Engineer: What makes this site hard to bind?

Analyst: It mixes chemistries. Greasy side chains on the helices and a strand sit among acids and bases, and a neighbouring loop offers its backbone for hydrogen bonds. A binder has to cover the greasy parts without burying a charge that has no partner. The target is a bacterial host attachment protein, and the binder is a nanobody, which makes contact mainly through three variable loops, CDR1 to CDR3. Every effect we discuss rests on how a structure prediction model scores the interface; the structures are computed too, and nothing is measured.

Engineer: Here are the two chains, each numbered sequentially from its first residue.

Target: MKKEVGLWIDHRKAVIVTIEDEIEVTLEIRSNVEKHARFSSGAQSKDPNQPKGSTAEDMRDRQFGDHLDSFYDGIISMIRKADSIWIFGPGEAKGELEKRLKLAGLGERIVGIETVDKMTDRQIATKIRDRYLR
Starting nanobody: QVQLQESGGGSVQAGGSLTLSCAASGYNDVNLKMGWFRQAPGKENEGVAAISLFGTYTTYADSVKGRFTISRDNAKDTVYLRMNSLKPEDTAIYYCASIFLSLVNLGFEIYWGQGTQVTVSS

Co-folded model of the target and the binder:
């Protein structure tokens, strides 16, 4: 039971195509973070009645959510059981993901890294099918 | 729902040590980056330390470098903050934070704990 993964990635999103037993699944992970923060009453005593998404909360979320490391770790958590991983994309994100995959002990699973321009989800899926299903 | 529960706060004399713990619970989510923030009376919220899912990347505020150590145990979904050489300036409410990947909508979400008090007396 061979699990094969290809993905297109930039700093805004990853489109992940998984093929297992000739069954194709496409997933999209975006790098933006949605806020679900809850605070005790003492935690928010600075500015009572501040509106949702206040400047102080936004700054704290940005400082903690340097989102690229969690974005890459989230992708790795989804693909770490794959037997082969093919990565493509237009910029630096593919190399950054490769480095994290190697640090996670998955470097030998990487079968290729390719620079490509922006692609539609359909183009991405076709490229991956052509490699893994012929 | 995702919940974060801090523990290990308390009072200690300057030069002492404390270890904070934060346990994450939830289903259909992947617990990714975890970290600690603090807020002292009359001061802005400040990031203290953070650790990536696999523990390979850590960050620290300059004010705590060399004194505080962040670590995690993924089998328990728990992050730790070992605080050594504590100073009165470290007195604050300490909040755990985590970024989760929701397996339902494949979105990243930040959650915060209720906070635990650390008091360092002279």
């Amino acid at each position: 039971m061979k699990k094969e993964v290809g993905l297109w990635i930039d700093h805004r999103k990853a489109v992940i195509v998984t093929i297992e037993d000739e069954i194709e699944v496409t997933l999209e992970i975006r790098s933006n973070v949605e806020k679900h923060a809850r605070f005790s009453s003492g935690a928010q005593s600075k500015d009572p009645n501040q509106p949702k998404g206040s400047t102080a909360e936004d700054m704290r979320d940005r400082q903690f959510g340097d989102h690229l490391d969690s974005f890459y770790d989230g992708i790795i958590s989804m693909i770490r059981k794959a037997d082969s991983i093919w990565i493509f994309g237009p910029g630096e994100a593919k190399g950054e993901l490769e480095k994290r995959l190697k640090l996670a002990g998955l470097g030998e699973r990487i079968v290729g890294i390719e620079t490509v321009d922006k692609m539609t989800d359909r183009q991405i899926a076709t490229k991956i099918r052509d490699r893994y299903l012929r | 729902q995702v919940q974060l529960q801090e523990s290990g706060g308390g009072s200690v004399q300057a030069g002492g040590s404390l270890t904070l713990s934060c346990a994450a619970s939830g289903y259909n989510d992947v617990n990714l980056k975890m970290g600690w923030f603090r807020q002292a009376p009359g001061k802005e919220n400040e990031g203290v330390a953070a650790i990536s899912l696999f523990g390979t990347y850590t960050t620290y505020a300059d004010s705590v470098k060399g004194r505080f150590t962040i670590s995690r145990d993924n089998a328990k979904d728990t992050v730790y903050l070992r605080m050594n050489s504590l100073k009165p300036e470290d007195t604050a409410i300490y909040y755990c934070a985590s970024i989760f990947l929701s397996l339902v909508n494949l979105g990243f979400e930040i959650y915060w704990g209720q906070g635990t008090q650390v008091t360092v007396s002279s």

Analyst: In the starting model, the binder's CDR3 lies along the target's L27 to H36 stretch, and its F108 reaches into a pocket lined by I29, V33 and F71. CDR1 places K33 beside the target's D69 and F64. CDR2 sits near D73, I76 and L103.

Engineer: Take the first mutant: L to K at position 53 in CDR2, and F to L at position 108 in CDR3. L53 packs against the target's D73 and bonds to it through its backbone. F108 touches I29, R30, S31, V33, S70, F71 and G74, and pairs backbone to backbone with E34.

Analyst: This mutant is superior by the score and becomes the best design so far. K53 still packs on D73 but loses the backbone bond. L108 keeps V33, S70, F71 and the E34 pairing. The whole pose shifts, and N105 and L106 now bond to R30 through their backbones. The contacts don't show which substitution helps.

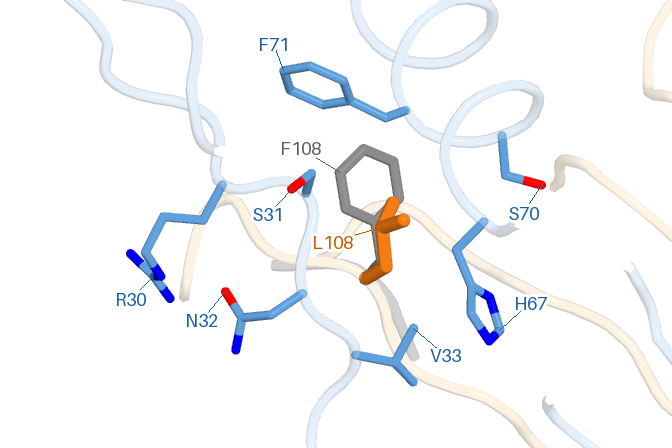
F to L at position 108, with the old side chain in gray, the new one in orange and target residues including V33, S70 and F71 in blue. Dashes in these pictures mark polar contacts in a single prediction; the text counts only contacts that most of the models share.

Engineer: Next, two acids in CDR3: N to D at position 105 and L to E at position 106. N105 has its backbone bond to the target's R30. L106 packs on L27 and E28 and pairs with R30 through its backbone.

Analyst: The score is about level, so the best design so far stays as it is. E106 keeps all the contacts of L106, but its negative charge now sits close to E28, while D105 has no steady contact. Like charges repel, which may cancel whatever is gained elsewhere.

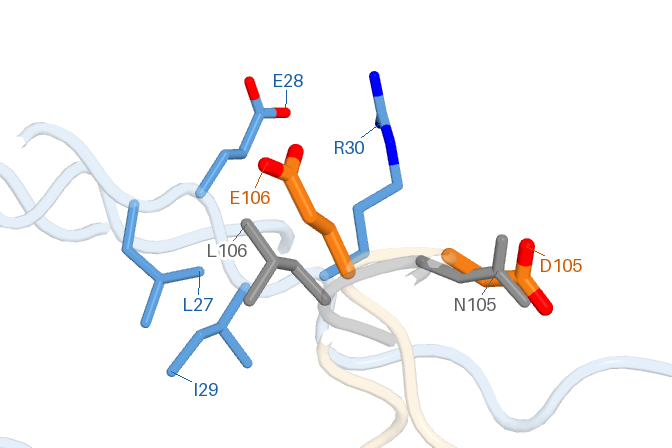
L to E at position 106 and N to D at position 105, near the target's L27, E28, I29 and R30.

Engineer: What about a single substitution, I to P at position 110, late in CDR3? I110 packs on the target's V33.

Analyst: It is far inferior by the score and is not carried forward. The model gives no pose it trusts, so there are no new contacts to read, and losing one contact with V33 doesn't explain so large a drop.

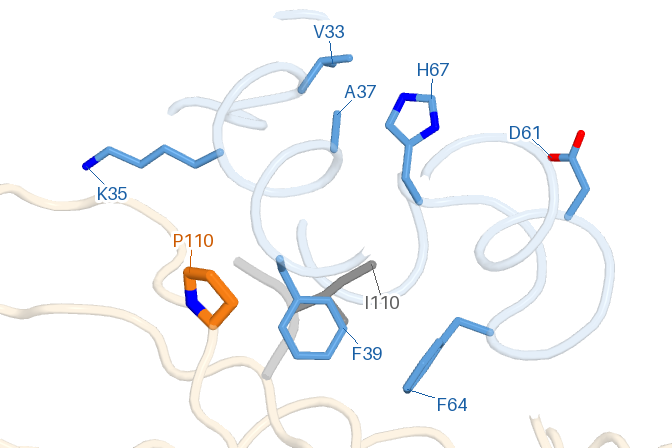
I to P at position 110, with target residues including V33, D61 and F64.

Engineer: Now four at once: L to N at position 32 in CDR1, then A to R at 97, L to N at 101 and L to R at 106, all in CDR3. L32 touches the target's S70, D73 and G74; A97 touches F64; L101 touches I29, G74 and M78; L106 is as before.

Analyst: This mutant is expected to be a much weaker binder, and it is set aside. No reliable placement emerges. All four substitutions swap a greasy side chain for a polar or charged one, which probably suits surfaces like F64 and M78 poorly, but the set can't be split into individual effects.

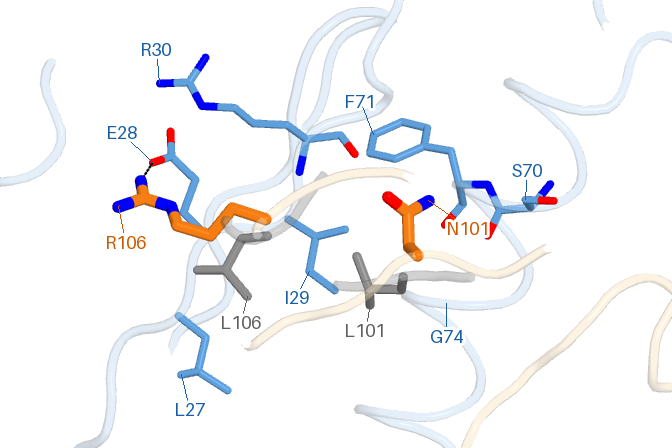
L to N at position 101 and L to R at position 106, near target residues including L27, I29 and G74.

Engineer: Position 106 again, alone this time: L to Y. The leucine still packs on the target's L27 and E28 and pairs with R30 through its backbone.

Analyst: Superior by the score, and carried forward as the best design so far. Y106 packs on L27 and I29. The backbone bonds to R30 from 105 and 106 disappear, as do the contacts from Y57 to R100 and from L108 to S70. The gain therefore comes despite several losses; a likely reason is the broad aromatic ring lying against greasy L27 and I29.

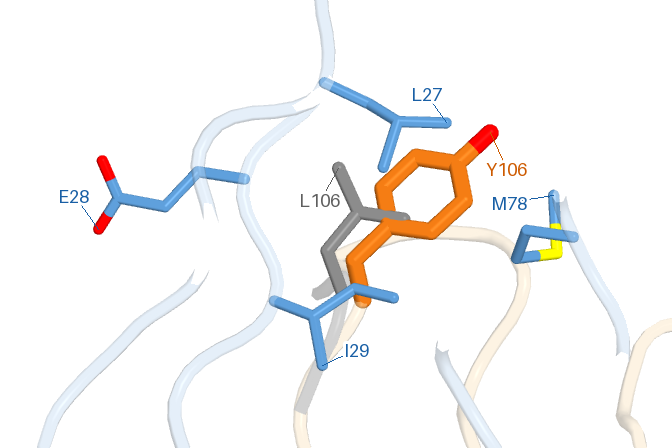
L to Y at position 106, with the target's L27, E28, I29 and M78.

Engineer: Then F to S at position 54 in CDR2, together with L to F at position 108. F54 packs on the target's D73 and I76. L108 packs on S31, V33 and F71 and pairs with E34.

Analyst: This one is expected to be a weaker binder, so the best design so far is unchanged. F108 does reach more of the target, adding I29, R30, S70 and G74, but S54 only grazes D73. Serine is small and polar, so lost greasy surface at 54 may outweigh the wider reach at 108, though the pair isn't separated.

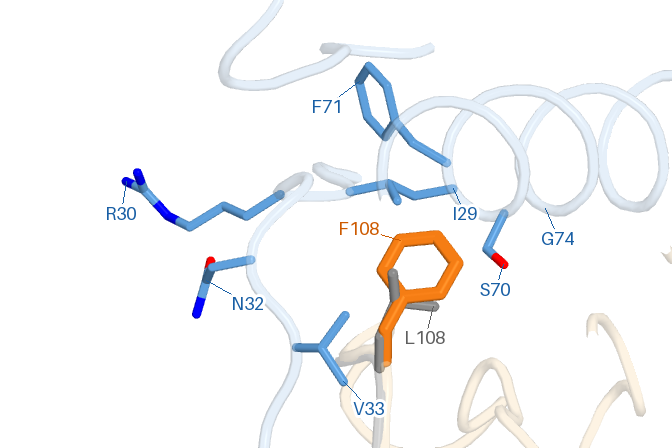
L to F at position 108, near target residues including I29, V33 and F71.

Engineer: Two more in CDR3: L to F at position 101 and N to V at position 105. L101 packs on the target's I29, G74 and M78, while N105 makes only slight contact with E28.

Analyst: Far inferior by the score, and dropped. F101 holds on to I29 and M78 but loses G74, and V105 has no steady contact. The larger ring may fit less well beside G74, yet contact changes this small hardly account for the size of the fall.

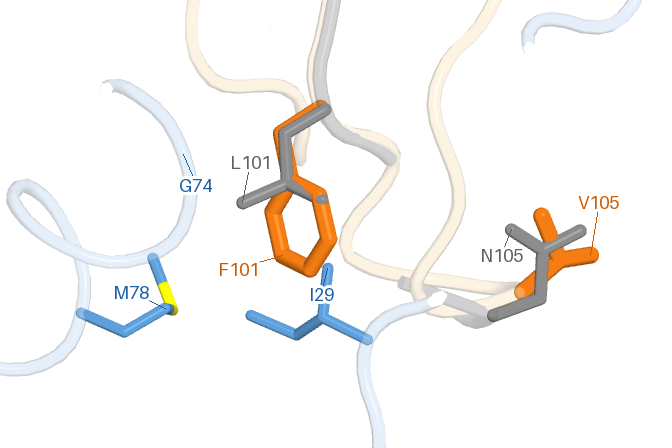
L to F at position 101 and N to V at position 105, with the target's I29, G74 and M78.

Engineer: The next mutant has D to Y at 29 in CDR1, K back to L at 53, G to L at 107 and I to N at 110. D29 and G107 have no steady contact. K53 packs on the target's D73, and I110 packs on V33 and pairs with E34 through its backbone.

Analyst: It is superior by the score and becomes the best design so far. N110 pairs with both E34 and H36 through its backbone and gains a hydrogen bond to R60. L53 keeps D73, L107 just brushes E34, and Y29 still touches nothing steadily. Asparagine's polarity suits a spot beside R60, a plausible contributor, but four changes share the credit.

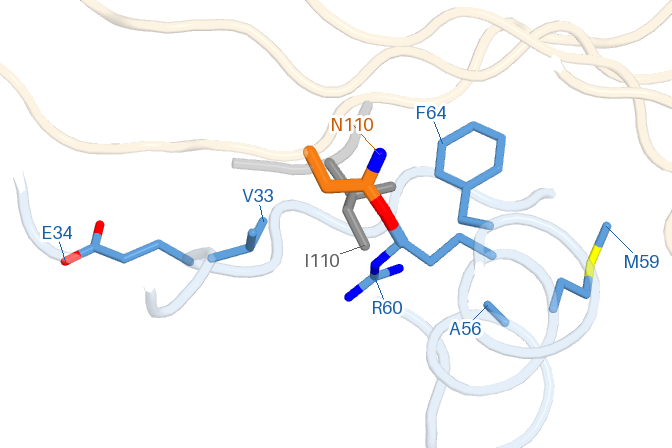
I to N at position 110, with target residues including V33, E34, M59 and R60.

Engineer: What does G do in place of L at position 53? The leucine's only listed contact is with the target's D73.

Analyst: It makes the design far inferior by the score, and the substitution is not kept. The model can't settle on a pose. Glycine has no side chain to offer and may leave the loop looser, since one contact with D73 seems too little to explain the whole loss.

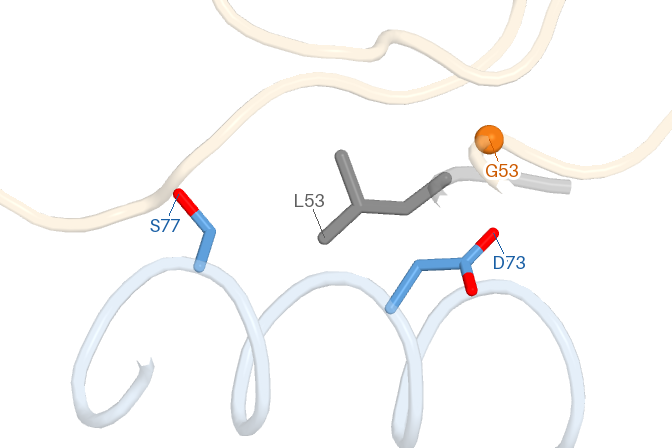
L to G at position 53, with the target's D73 and S77.

Engineer: Four conservative-looking changes follow: K to R at 33 and G to I at 35 in CDR1, A to V at 50 in CDR2, and I to L at 99 in CDR3. K33 has a salt bridge with the target's D69 and a side-chain bond to the backbone of F64. G35 grazes F64, A50 packs on it, and I99 packs on V33, F64 and S70.

Analyst: The mutant is expected to be a much weaker binder and goes no further. The pose shifts: R33 keeps the positive charge but loses the salt bridge and merely skims F64 and S70, V50 has no steady contact, and L99 retains only V33. Added bulk at 33, 35 and 50 may crowd the area around F64, though no single change can be blamed.

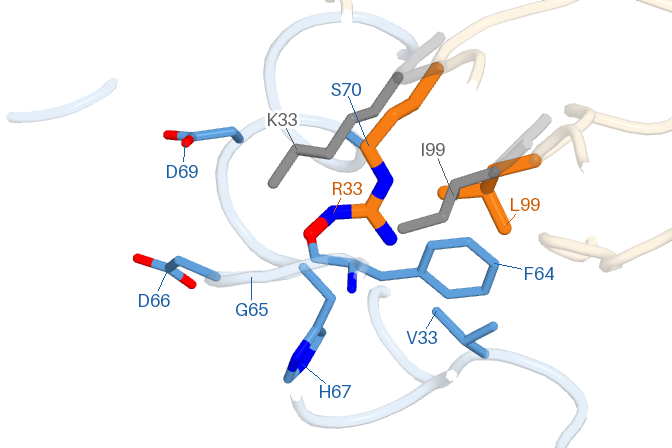
K to R at position 33 and I to L at position 99, near target residues including V33, F64 and D69.

Engineer: Then L to K at 53, Y to G at 106, L to V at 107 and N to D at 110. Y106 now packs on the target's L27 and M78. L53 packs on D73, L107 brushes E34, and N110 has its bonds to E34, H36 and R60.

Analyst: Far inferior by the score, so the best design so far stands. No dependable pose is found. Removing the aromatic ring at 106 strips greasy surface from L27 and M78, a likely part of the loss, but the other three changes may matter as well.

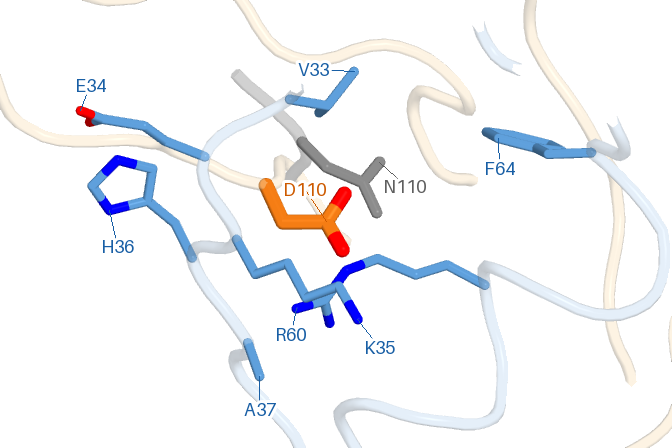
N to D at position 110, with the variant laid onto the earlier design's pose, near target residues including E34, H36 and R60.

Engineer: Proline returns at position 110, replacing N, along with Y to R at position 111. N110 has the bonds just described, and Y111 packs on the target's H36.

Analyst: The two designs score about the same, and the best design so far is kept. P110 gives up those hydrogen bonds but packs on V33 and M59, while R111 barely meets D47. A97 and I99 also reach M59. New greasy packing may offset the lost polar contacts. Proline at 110 is thus not ruled out in every context, whatever it does in place of isoleucine.

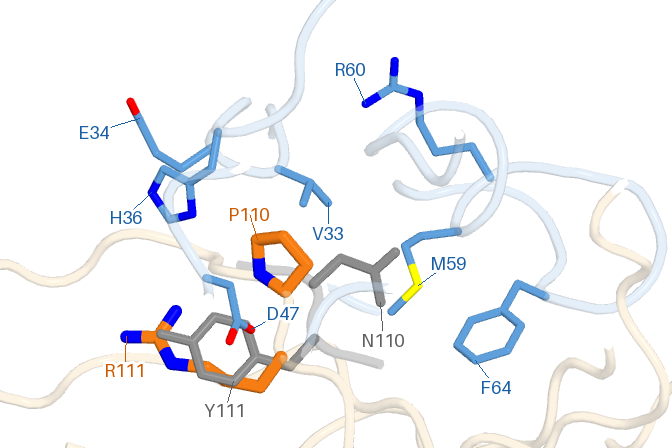
N to P at position 110 and Y to R at position 111, with target residues including V33, H36, D47 and M59.

Engineer: Now L to R at 32, T to S at 56 in CDR2, S to G at 98 in CDR3, and L to R at 108. L32 packs on the target's S70, D73 and G74. T56 and S98 make faint contact with L103 and F64. L108 packs on V33 and F71 and pairs with E34.

Analyst: This mutant is far inferior by the score and is discarded, with no pose the model trusts. A charged arginine at 108 is a poor match for greasy V33 and F71, which may be part of the answer; the four effects remain entangled.

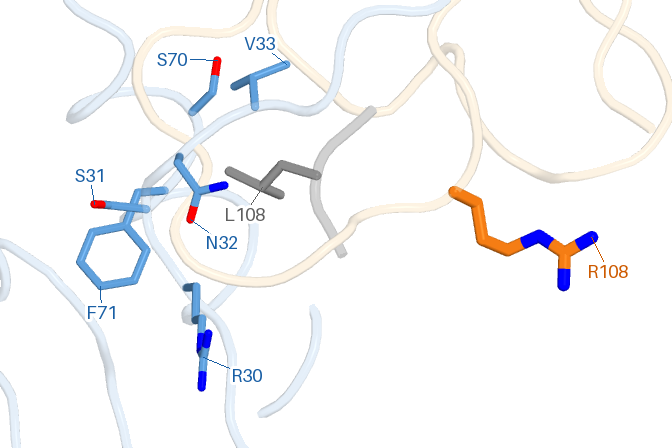
L to R at position 108, with the variant laid onto the earlier design's pose, near target residues including V33, S70 and F71.

Engineer: How much does Y57 in CDR2 matter? The mutant is Y to G, and the tyrosine packs on the target's R100 and L103.

Analyst: By the score, hardly at all: the result is level, and the best design so far remains. G57 touches nothing steadily, and the model also loses the K33 salt bridge with D69, N45's contact with M59 and L53's with D73. The contacts alone would suggest a penalty, and they don't explain why none appears.

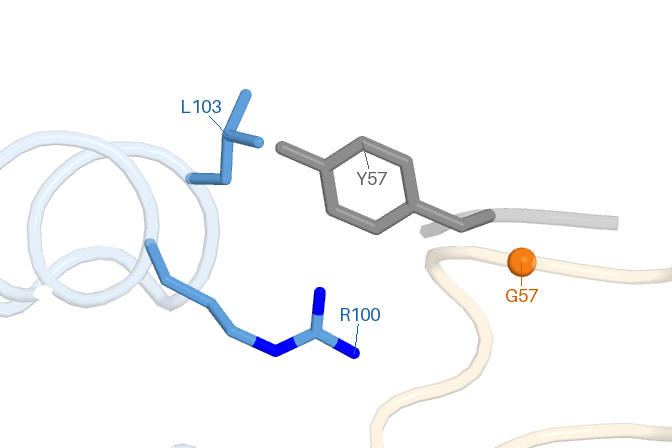
Y to G at position 57, with the target's R100 and L103.

Engineer: And V to N at 30 and K to L at 33, both in CDR1, with L to K at 53 and Y to E at 57? V30 grazes the target's S77; the other three have the contacts already described.

Analyst: It is expected to be a much weaker binder, and it is rejected without a reliable pose. Leucine at 33 can't form a salt bridge with D69, which may contribute. It can't be the full story, because the Y57 to G mutant loses that bridge at no cost.

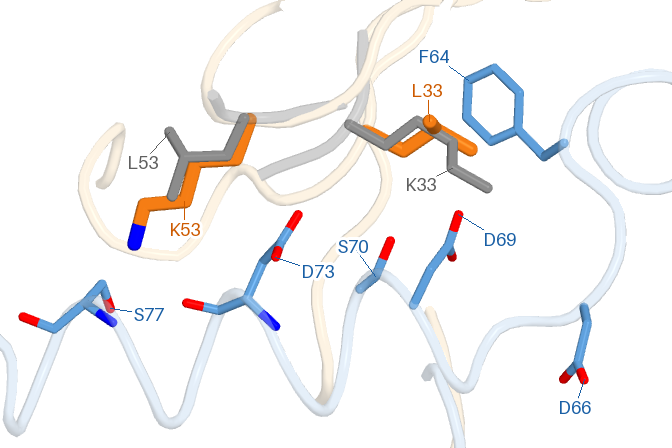
K to L at position 33 and L to K at position 53, with the variant laid onto the earlier design's pose, near target residues including F64, D69 and D73.

Engineer: So which design comes out on top?

Analyst: The one set by the mutant that brought in N110. It differs from the start by D29Y, L106Y, G107L, F108L and I110N, and by the score it is far superior to the starting design.

Final nanobody: QVQLQESGGGSVQAGGSLTLSCAASGYNYVNLKMGWFRQAPGKENEGVAAISLFGTYTTYADSVKGRFTISRDNAKDTVYLRMNSLKPEDTAIYYCASIFLSLVNYLLENYWGQGTQVTVSS

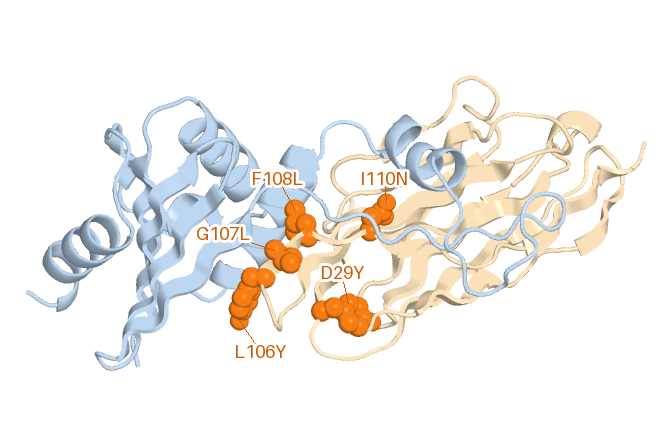
The whole final complex, with the target in pale blue, the binder in pale orange and the side chains that differ from the start as orange spheres.

Engineer: What does this target want from a binder?

Analyst: The predictions favor a greasy CDR3 with polar contacts at its end. The clearest position is 106, where tyrosine beats leucine on its own and lies against the target's L27, I29 or M78; glutamate there brings no gain. At 108 they favor leucine against V33 and F71, with phenylalanine second and arginine doubtful, though each was tried alongside other changes. L101 is best left alone beside I29 and M78. At 110, asparagine bonding to R60 and the loop backbone looks good, while proline's effect depends on its surroundings.

Engineer: And the other two loops?

Analyst: Keep a side chain at 53, near D73: glycine alone is heavily penalized, whereas lysine appears in both better and worse mutants. Greasy residues at 32 and 54 and lysine at 33, facing D69 and F64, are the safer choices, but their replacements were only tried in groups. Position 57 looks free to change, at least to glycine. Above all, avoid scattering polar or charged residues across the greasy contacts, and avoid changing several contact positions at once. Whether the final design truly binds remains unknown.